HPr, a small bacterial phosphocarrier protein of the sugar-uptake system, presents a mixed surface at the site considered here. Acidic side chains sit beside a modest nonpolar patch, and polar strand and loop residues surround both. A binder must answer the negative charge, cover the greasy surface and avoid stranding polar groups without partners, all within a few loops. The binder here was a nanobody, a single antibody domain that reaches its target through three loops, CDR1, CDR2 and CDR3.

The structures were computed models, and whether each change helped or harmed binding was likewise a computed prediction, never tested by experiment. Residues are numbered sequentially along each chain.

Target, phosphocarrier protein HPr: MKSFDYVIKDPVGMHARPAAVLAKLVKESMTDVIITANGKSVDASQLMLVMGMGIKMGTKINVTIEGAKEEEAEEKLKEFFESRL

Starting nanobody: QVKLEESGGGLVQAGGSLRLSCAASGSVHLILRIGWFRQAPGKEREFVADINSFTGRIYYADSVKGRFTIYRDNYKNTVYLQMNSLKPEDTAVYYCNARLIPTGREYWGQGTQVTVSS

Structure prediction before any mutation:
């Protein structure tokens, strides 16, 4: 199991475009990815659930990753958040 | 901060069926995986089955695949293990186990005895 925290820097927060990219990246990773934010935890592959979390600029999130390729998935997810959010 | 309470164990003849229940309370929204281990006398505790609370992904040990079914009732925060075609080799104490996000901390129930007679 891999886990990391991230503070959202994008002024719009987790809007539909990055949420869709995230969901696709999670599905392609073949790992289980859970996002925790604002007291909620959801399957990150589910676009509508992620959109419902109320993630804004400055929100601290946790990303938990579990699966055979969890190290590779962690690297790609960190890069996604750092580059897009 | 999770409590796990098992029930449904007992004595059953070979070829019979039992259903185990594990009721979870406390910080249940943080449970990543919940499922069952078992320990026979003189043996190490072994994995039986679990389910991921968020994705629904299920895994079974090879020794029970096709005979045991795990499923969950999210309203009751309860996971079930339906055990069919029981064998004397399935005799063990069955423990509920939960692993929590984000740290991977584990919680265990007290166990329930399953005894399969020939």

In the starting model, the binder's Arg33 (CDR1) formed salt bridges with the target's Asp32 and Glu66. From CDR2, Arg57 paired with Asp32, Asn52 hydrogen-bonded to it, Thr55 lay against it, and Phe54 covered Ile34 and Ser41. From CDR3, Arg99 paired with Glu66 and Ile101 rested on Thr64. This design was the first running best.

## Phe54Trp

The first mutant carried Phe54Trp, in CDR2. Affinity of the binder for the target following this swap, with the running best as reference, was predicted to decrease. The binder's Phe54 had covered the target's Ile34 and Ser41; the model could not place Trp54 reliably. Tryptophan is also aromatic but larger, so the space may have suited phenylalanine better. The starting design stayed the running best.

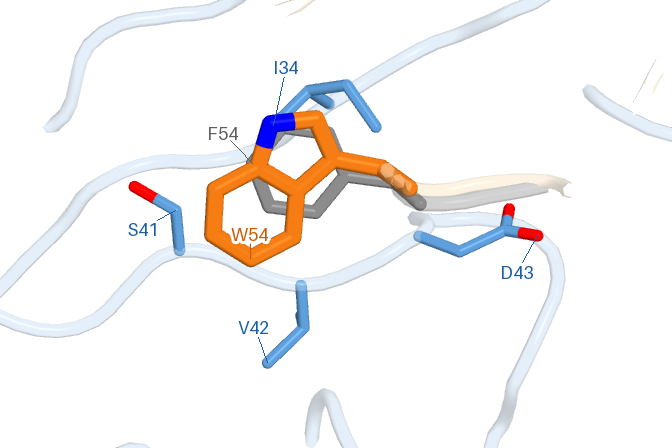
Close-up of Phe54Trp, with the old side chain in gray, the new one in orange and the target's Ile34, Ser41, Val42 and Asp43 in blue. These views use one predicted model apiece and draw its polar contacts as dashes; the text follows the consensus of the predictions, so the two can differ.

## Leu32Asp

This mutant carried Leu32Asp, in CDR1. Affinity annotation (Leu32Asp): a predicted decline from the running best. The binder's Leu32 had made only light contact with the target's Met1, Ile34 and Glu66, and Asp32 of the binder had no dependable placement. A likely reason is charge, since the swap brought an acid close to the target's own acidic Glu66. The running best was unchanged.

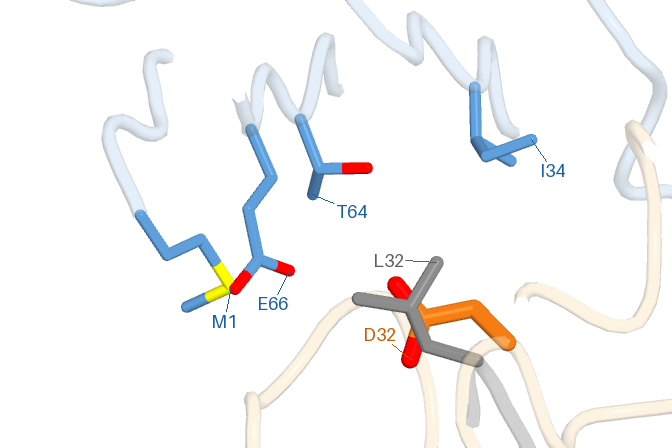
Close-up of Leu32Asp with the target's Met1, Ile34, Thr64 and Glu66.

## Thr103Ser

This mutant carried Thr103Ser, in CDR3. If the swap was applied to the binder, binding was expected to stay flat. Thr103 had only grazed the target's Met1, and Ser103 kept no lasting contact, while the binder's Leu32 now lay against Glu66. Losing one methyl group from a side chain that did so little probably cost little. The swap was not carried forward.

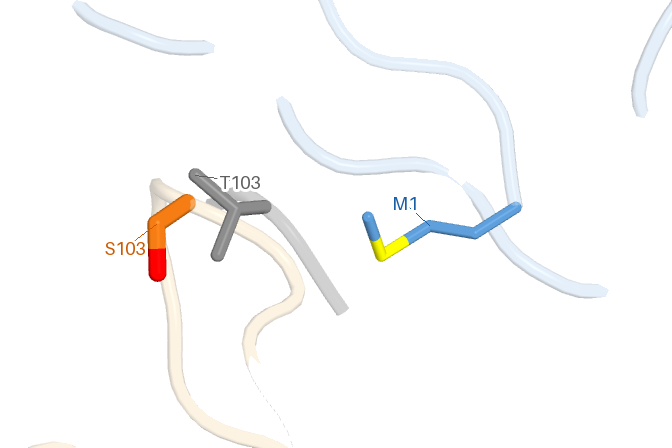
Close-up of Thr103Ser with the target's Met1.

## Pro102Arg

This mutant carried Pro102Arg, in CDR3. Affinity of the binder for the target following the swap, with the running best as reference, was predicted to increase by a large margin. Pro102 had lightly touched the target's Met1, Ser3, Asn62 and Thr64. Arg102 formed hydrogen bonds through its own backbone to Ser3 and Thr64, and packed against Asn62. Proline's ring limits backbone hydrogen bonding, so its removal may have helped. Elsewhere, the binder's Asn52 packed on Asp32 and Tyr59 hydrogen-bonded to it. This mutant became the running best.

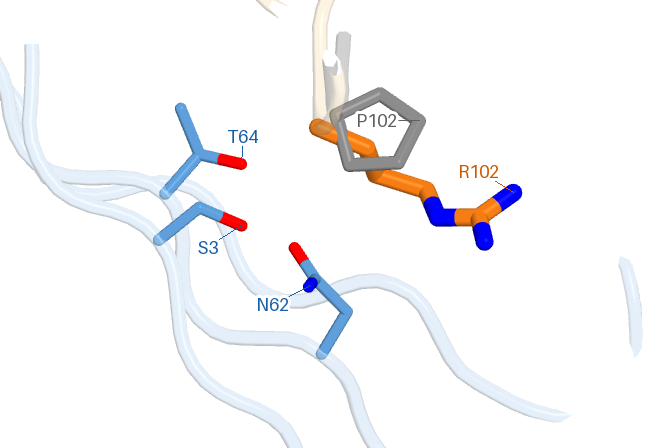
Close-up of Pro102Arg with the target's Ser3, Asn62 and Thr64.

## Tyr59Gly

This mutant carried Tyr59Gly, in CDR2. Affinity annotation (Tyr59Gly): no predicted departure from the running best. Tyr59 had hydrogen-bonded to the target's Asp32, and Gly59, with no side chain, made no lasting contact. The binder's Asn52 also lost its packing on Asp32, but Arg57 gained some there. The remaining contacts to this acid may have made the tyrosine's bond dispensable. The running best kept Tyr59.

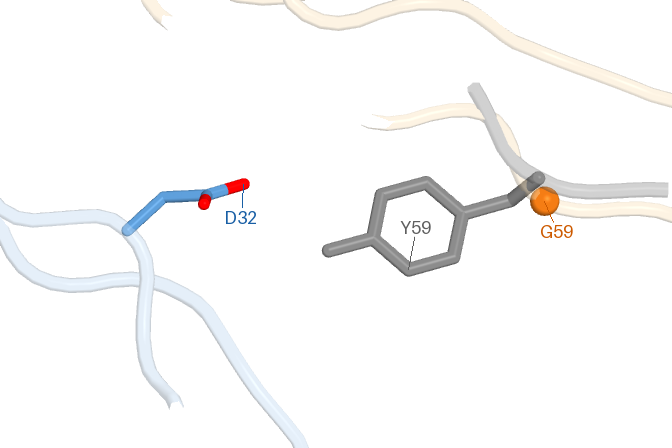
Close-up of Tyr59Gly with the target's Asp32.

## Arg33Lys

This mutant carried Arg33Lys, in CDR1. If the swap was applied to the binder, binding was predicted to stay flat. Lys33 kept both the salt bridge and the packing that Arg33 had made with the target's Glu66, as its matching positive charge would suggest. Around it, the binder's Arg99 lost its salt bridge with Glu66 and Tyr59 its hydrogen bond to Asp32, while Arg57 gained packing on Asp32. Arg33 remained in the running best.

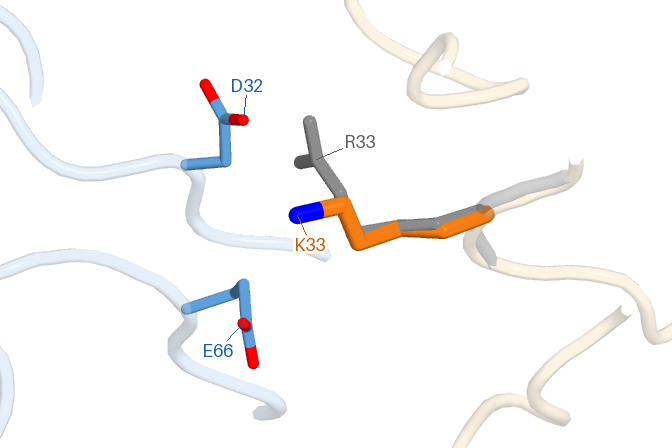
Close-up of Arg33Lys with the target's Asp32 and Glu66.

## Arg105Glu

This mutant carried Arg105Glu, near the end of CDR3. Affinity of the binder for the target following the swap, with the running best as reference, was predicted to be maintained. Neither Arg105 nor Glu105 made any lasting contact with the target. Even a full reversal of charge seems to matter little at a position so removed from the interface. The running best stayed as it was.

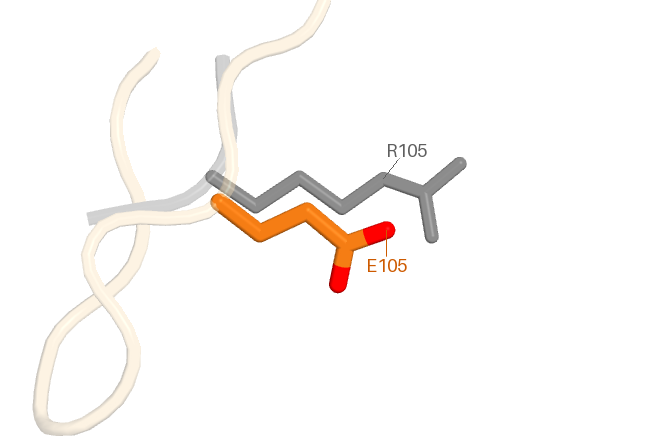
Close-up of Arg105Glu, with no target residue near enough to be drawn.

## Arg102Leu

This mutant carried Arg102Leu, returning to the CDR3 position altered earlier. Affinity annotation (Arg102Leu): a predicted decline from the running best. Arg102 had hydrogen-bonded through its backbone to the target's Ser3 and Thr64 while packing on Asn62. Leu102 packed on Thr36 and Asn62 but lost both hydrogen bonds, which may explain the result. The running best kept Arg102.

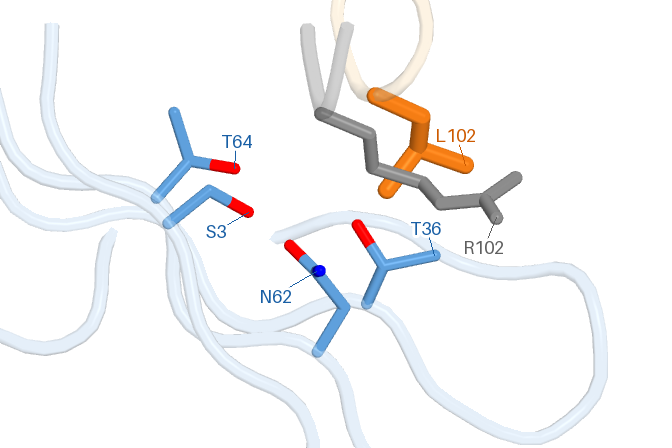
Close-up of Arg102Leu with the target's Ser3, Thr36, Asn62 and Thr64.

## Leu100Met + Ile101Pro

This mutant joined two neighbouring CDR3 swaps, Leu100Met + Ile101Pro. If both were applied to the binder, binding was predicted to go down sharply. Position 100 only grazed the target's Met1 before and after. Ile101 had packed on Ile34 and Thr64, whereas Pro101 merely brushed Thr36, Ser41 and Thr64. Lost nonpolar packing at 101 is a plausible cause, but the swaps were not separated. Neither was carried forward.

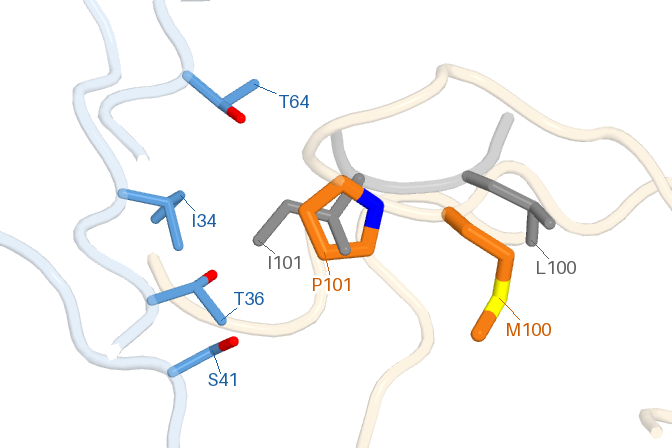
Close-up of Leu100Met + Ile101Pro with the target's Ile34, Thr36, Ser41 and Thr64.

## Phe54Arg

This mutant carried Phe54Arg, in CDR2. Affinity of the binder for the target following the swap, with the running best as reference, was predicted to decrease greatly. Phe54 had covered the target's Ile34 and Ser41, and Arg54 could not be placed dependably. A charged group is a poor substitute for an aromatic ring against isoleucine, which probably contributed. The running best kept Phe54.

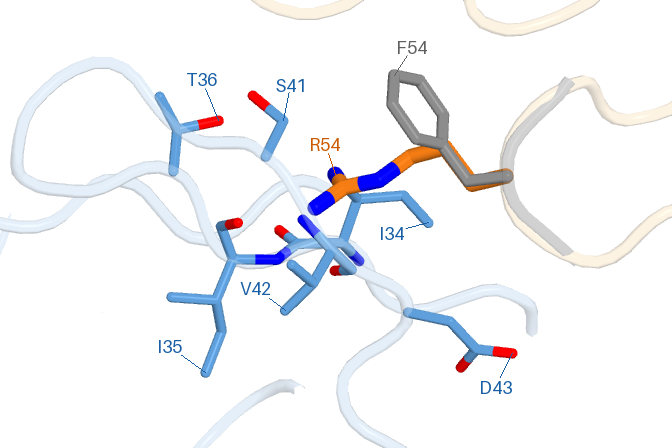
Close-up of Phe54Arg, laid onto the earlier design's pose, with the target's Ile34, Ile35, Thr36, Ser41, Val42 and Asp43.

## Arg57Phe

This mutant carried Arg57Phe, in CDR2. Affinity annotation (Arg57Phe): a large predicted decline from the running best. Arg57 had formed a salt bridge with the target's Asp32, and the model gave Phe57 no reliable position. Phenylalanine has no charge with which to answer the acid, the likeliest reason for the loss. Arg57 was retained.

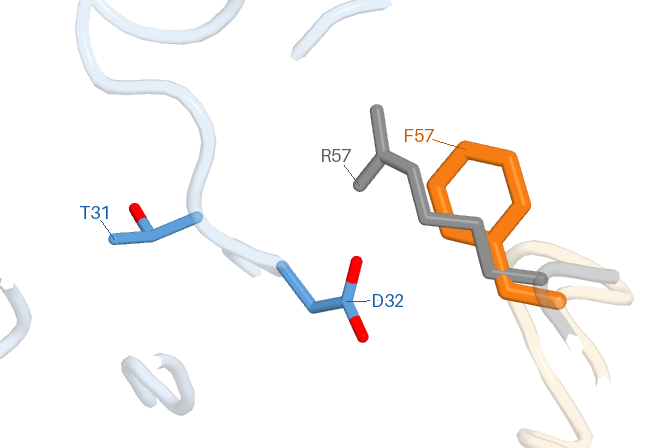
Close-up of Arg57Phe with the target's Thr31 and Asp32.

## Phe54Gln

This mutant carried Phe54Gln, in CDR2. If the swap was applied to the binder, binding was predicted to go down by a large margin. The contact of Phe54 with the target's Ile34 and Ser41 was again replaced by a side chain of uncertain placement. Glutamine is uncharged but polar, so it probably could not supply the nonpolar cover that the ring had given. The running best did not change.

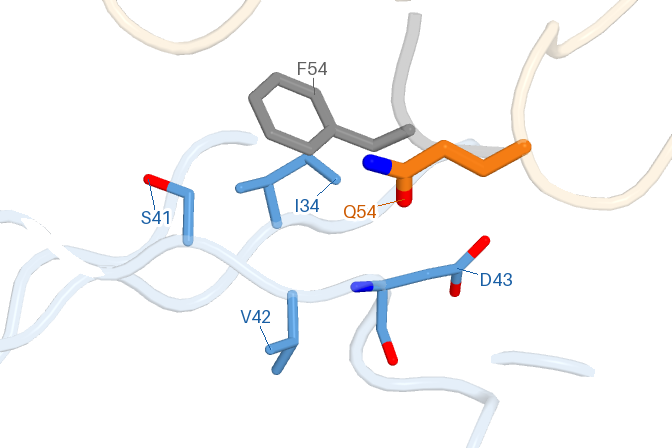
Close-up of Phe54Gln with the target's Ile34, Ser41, Val42 and Asp43.

## Asn52Gly + Tyr59Asp

This mutant joined two CDR2 swaps, Asn52Gly + Tyr59Asp. Affinity of the binder for the target following both, with the running best as reference, was predicted to increase. Asn52 and Tyr59 had each hydrogen-bonded to the target's Asp32; Gly52 only grazed it and Asp59 had no lasting contact. The binder's Arg33 also lost its salt bridge with Glu66. In return, Leu32 packed on Met1 and Thr64, and Phe54 reached Val42. This added nonpolar packing may have outweighed the losses, though the pair alone could not show which swap mattered. Both were carried forward in the new running best.

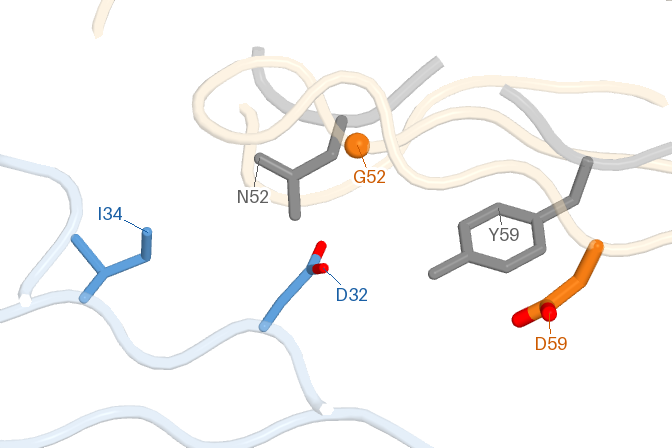
Close-up of Asn52Gly + Tyr59Asp with the target's Asp32 and Ile34.

## Phe54Ser + Arg102Asn

This mutant joined Phe54Ser, in CDR2, + Arg102Asn, in CDR3. Affinity annotation (Phe54Ser + Arg102Asn): a large predicted decline from the running best. Phe54 had packed on the target's Ile34, Ser41 and Val42. Arg102 had hydrogen-bonded through its backbone to Ser3 and Thr64 and packed on Thr36 and Asn62. Neither replacement was placed reliably. Serine is too small and polar to replace the ring's cover, but the share owed to each swap remains unknown. The running best kept both original residues.

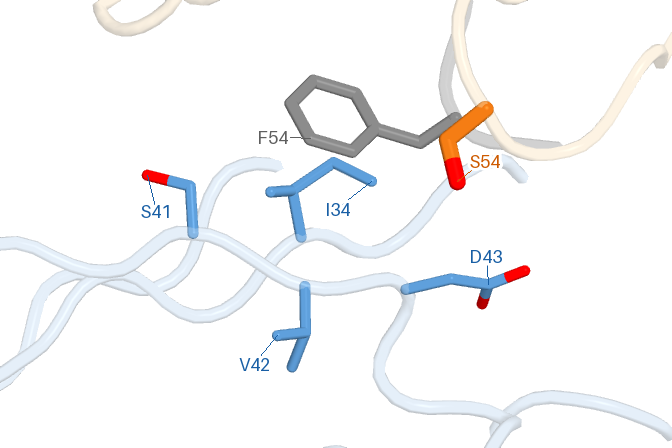
Close-up of Phe54Ser, laid onto the earlier design's pose, with the target's Ile34, Ser41, Val42 and Asp43.

## Gly52Asn

This mutant carried Gly52Asn, restoring asparagine in CDR2 while Asp59 stayed. If the swap was applied to the binder, binding was predicted to go down. Asn52 regained its hydrogen bond to the target's Asp32, and the binder's Arg33 regained its salt bridge with Glu66. Yet Leu32 lost its packing on Met1, Thr64 and Glu66, which may have cost more than the polar contacts returned. With Asp59 present, then, glycine was favored over asparagine at 52. Gly52 stayed in the running best.

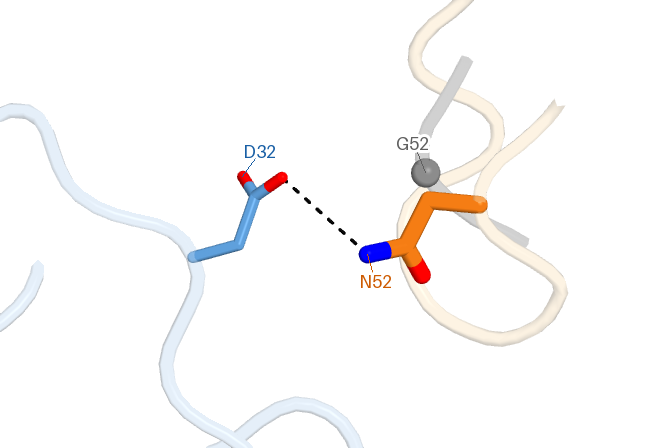
Close-up of Gly52Asn with the target's Asp32.

## Arg99Lys

This mutant carried Arg99Lys, in CDR3. Affinity of the binder for the target following the swap, with the running best as reference, was predicted to increase. Arg99 had formed a salt bridge with the target's Glu66; Lys99 kept it and also packed on Met1. Lysine's hydrocarbon chain can lie against a nonpolar neighbour while its charge meets an acid, a likely source of the gain. This mutant became the running best.

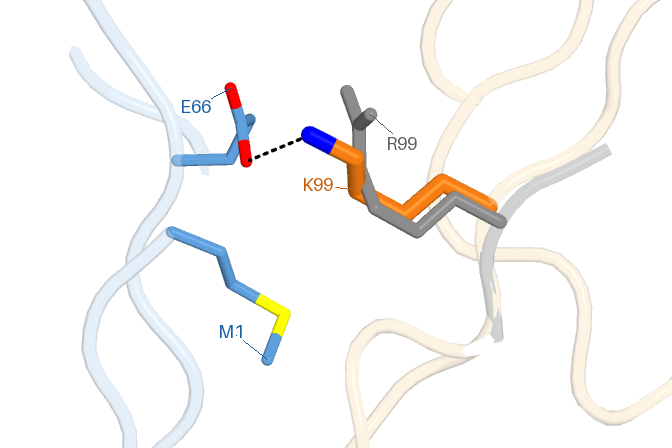
Close-up of Arg99Lys with the target's Met1 and Glu66.

## The best design overall

The best design combined Asn52Gly, Tyr59Asp, Arg99Lys and Pro102Arg, and was predicted to bind far better than the starting nanobody.

Final nanobody: QVKLEESGGGLVQAGGSLRLSCAASGSVHLILRIGWFRQAPGKEREFVADIGSFTGRIDYADSVKGRFTIYRDNYKNTVYLQMNSLKPEDTAVYYCNAKLIRTGREYWGQGTQVTVSS

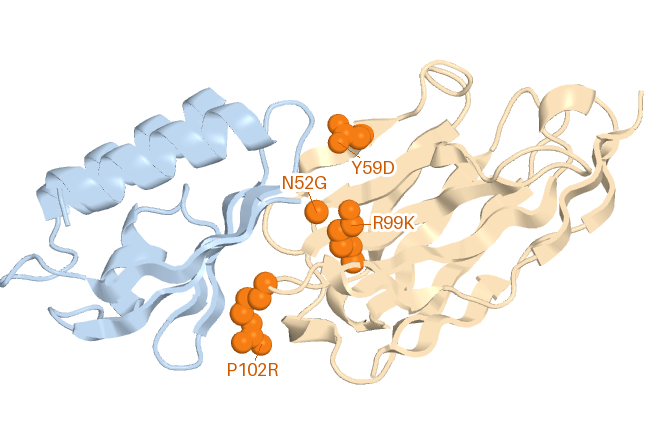
The whole final complex, with the target in pale blue, the binder in pale orange and the side chains that differ from the start as orange spheres.

## What this target wants from a binder

The predictions favor a nonpolar core flanked by positive charge. At binder position 54 they favor phenylalanine: tryptophan was worse, arginine and glutamine far worse, and serine failed in company with another swap. Leucine suits position 32, near the target's Met1, Ile34 and Thr64, and an acid there is best avoided. Isoleucine at 101 appears useful, although its replacement was tested only alongside a change at 100.

The target's Asp32 and Glu66 call for positive side chains. Arginine at 57 should not give way to phenylalanine; at 33, arginine and lysine were predicted to serve equally; at 99, lysine was preferred. At 102, arginine was favored over proline and leucine, with its backbone hydrogen bonds to Ser3 and Thr64 a likely part of its value.

More polar contacts did not always mean stronger predicted binding. Glycine at 52 was favored over hydrogen-bonding asparagine when Asp59 was present, while the separate contribution of Asp59 was never isolated. Positions 103 and 105 tolerated the single swap tried at each, so they offer less leverage than the nonpolar core and the charges around it.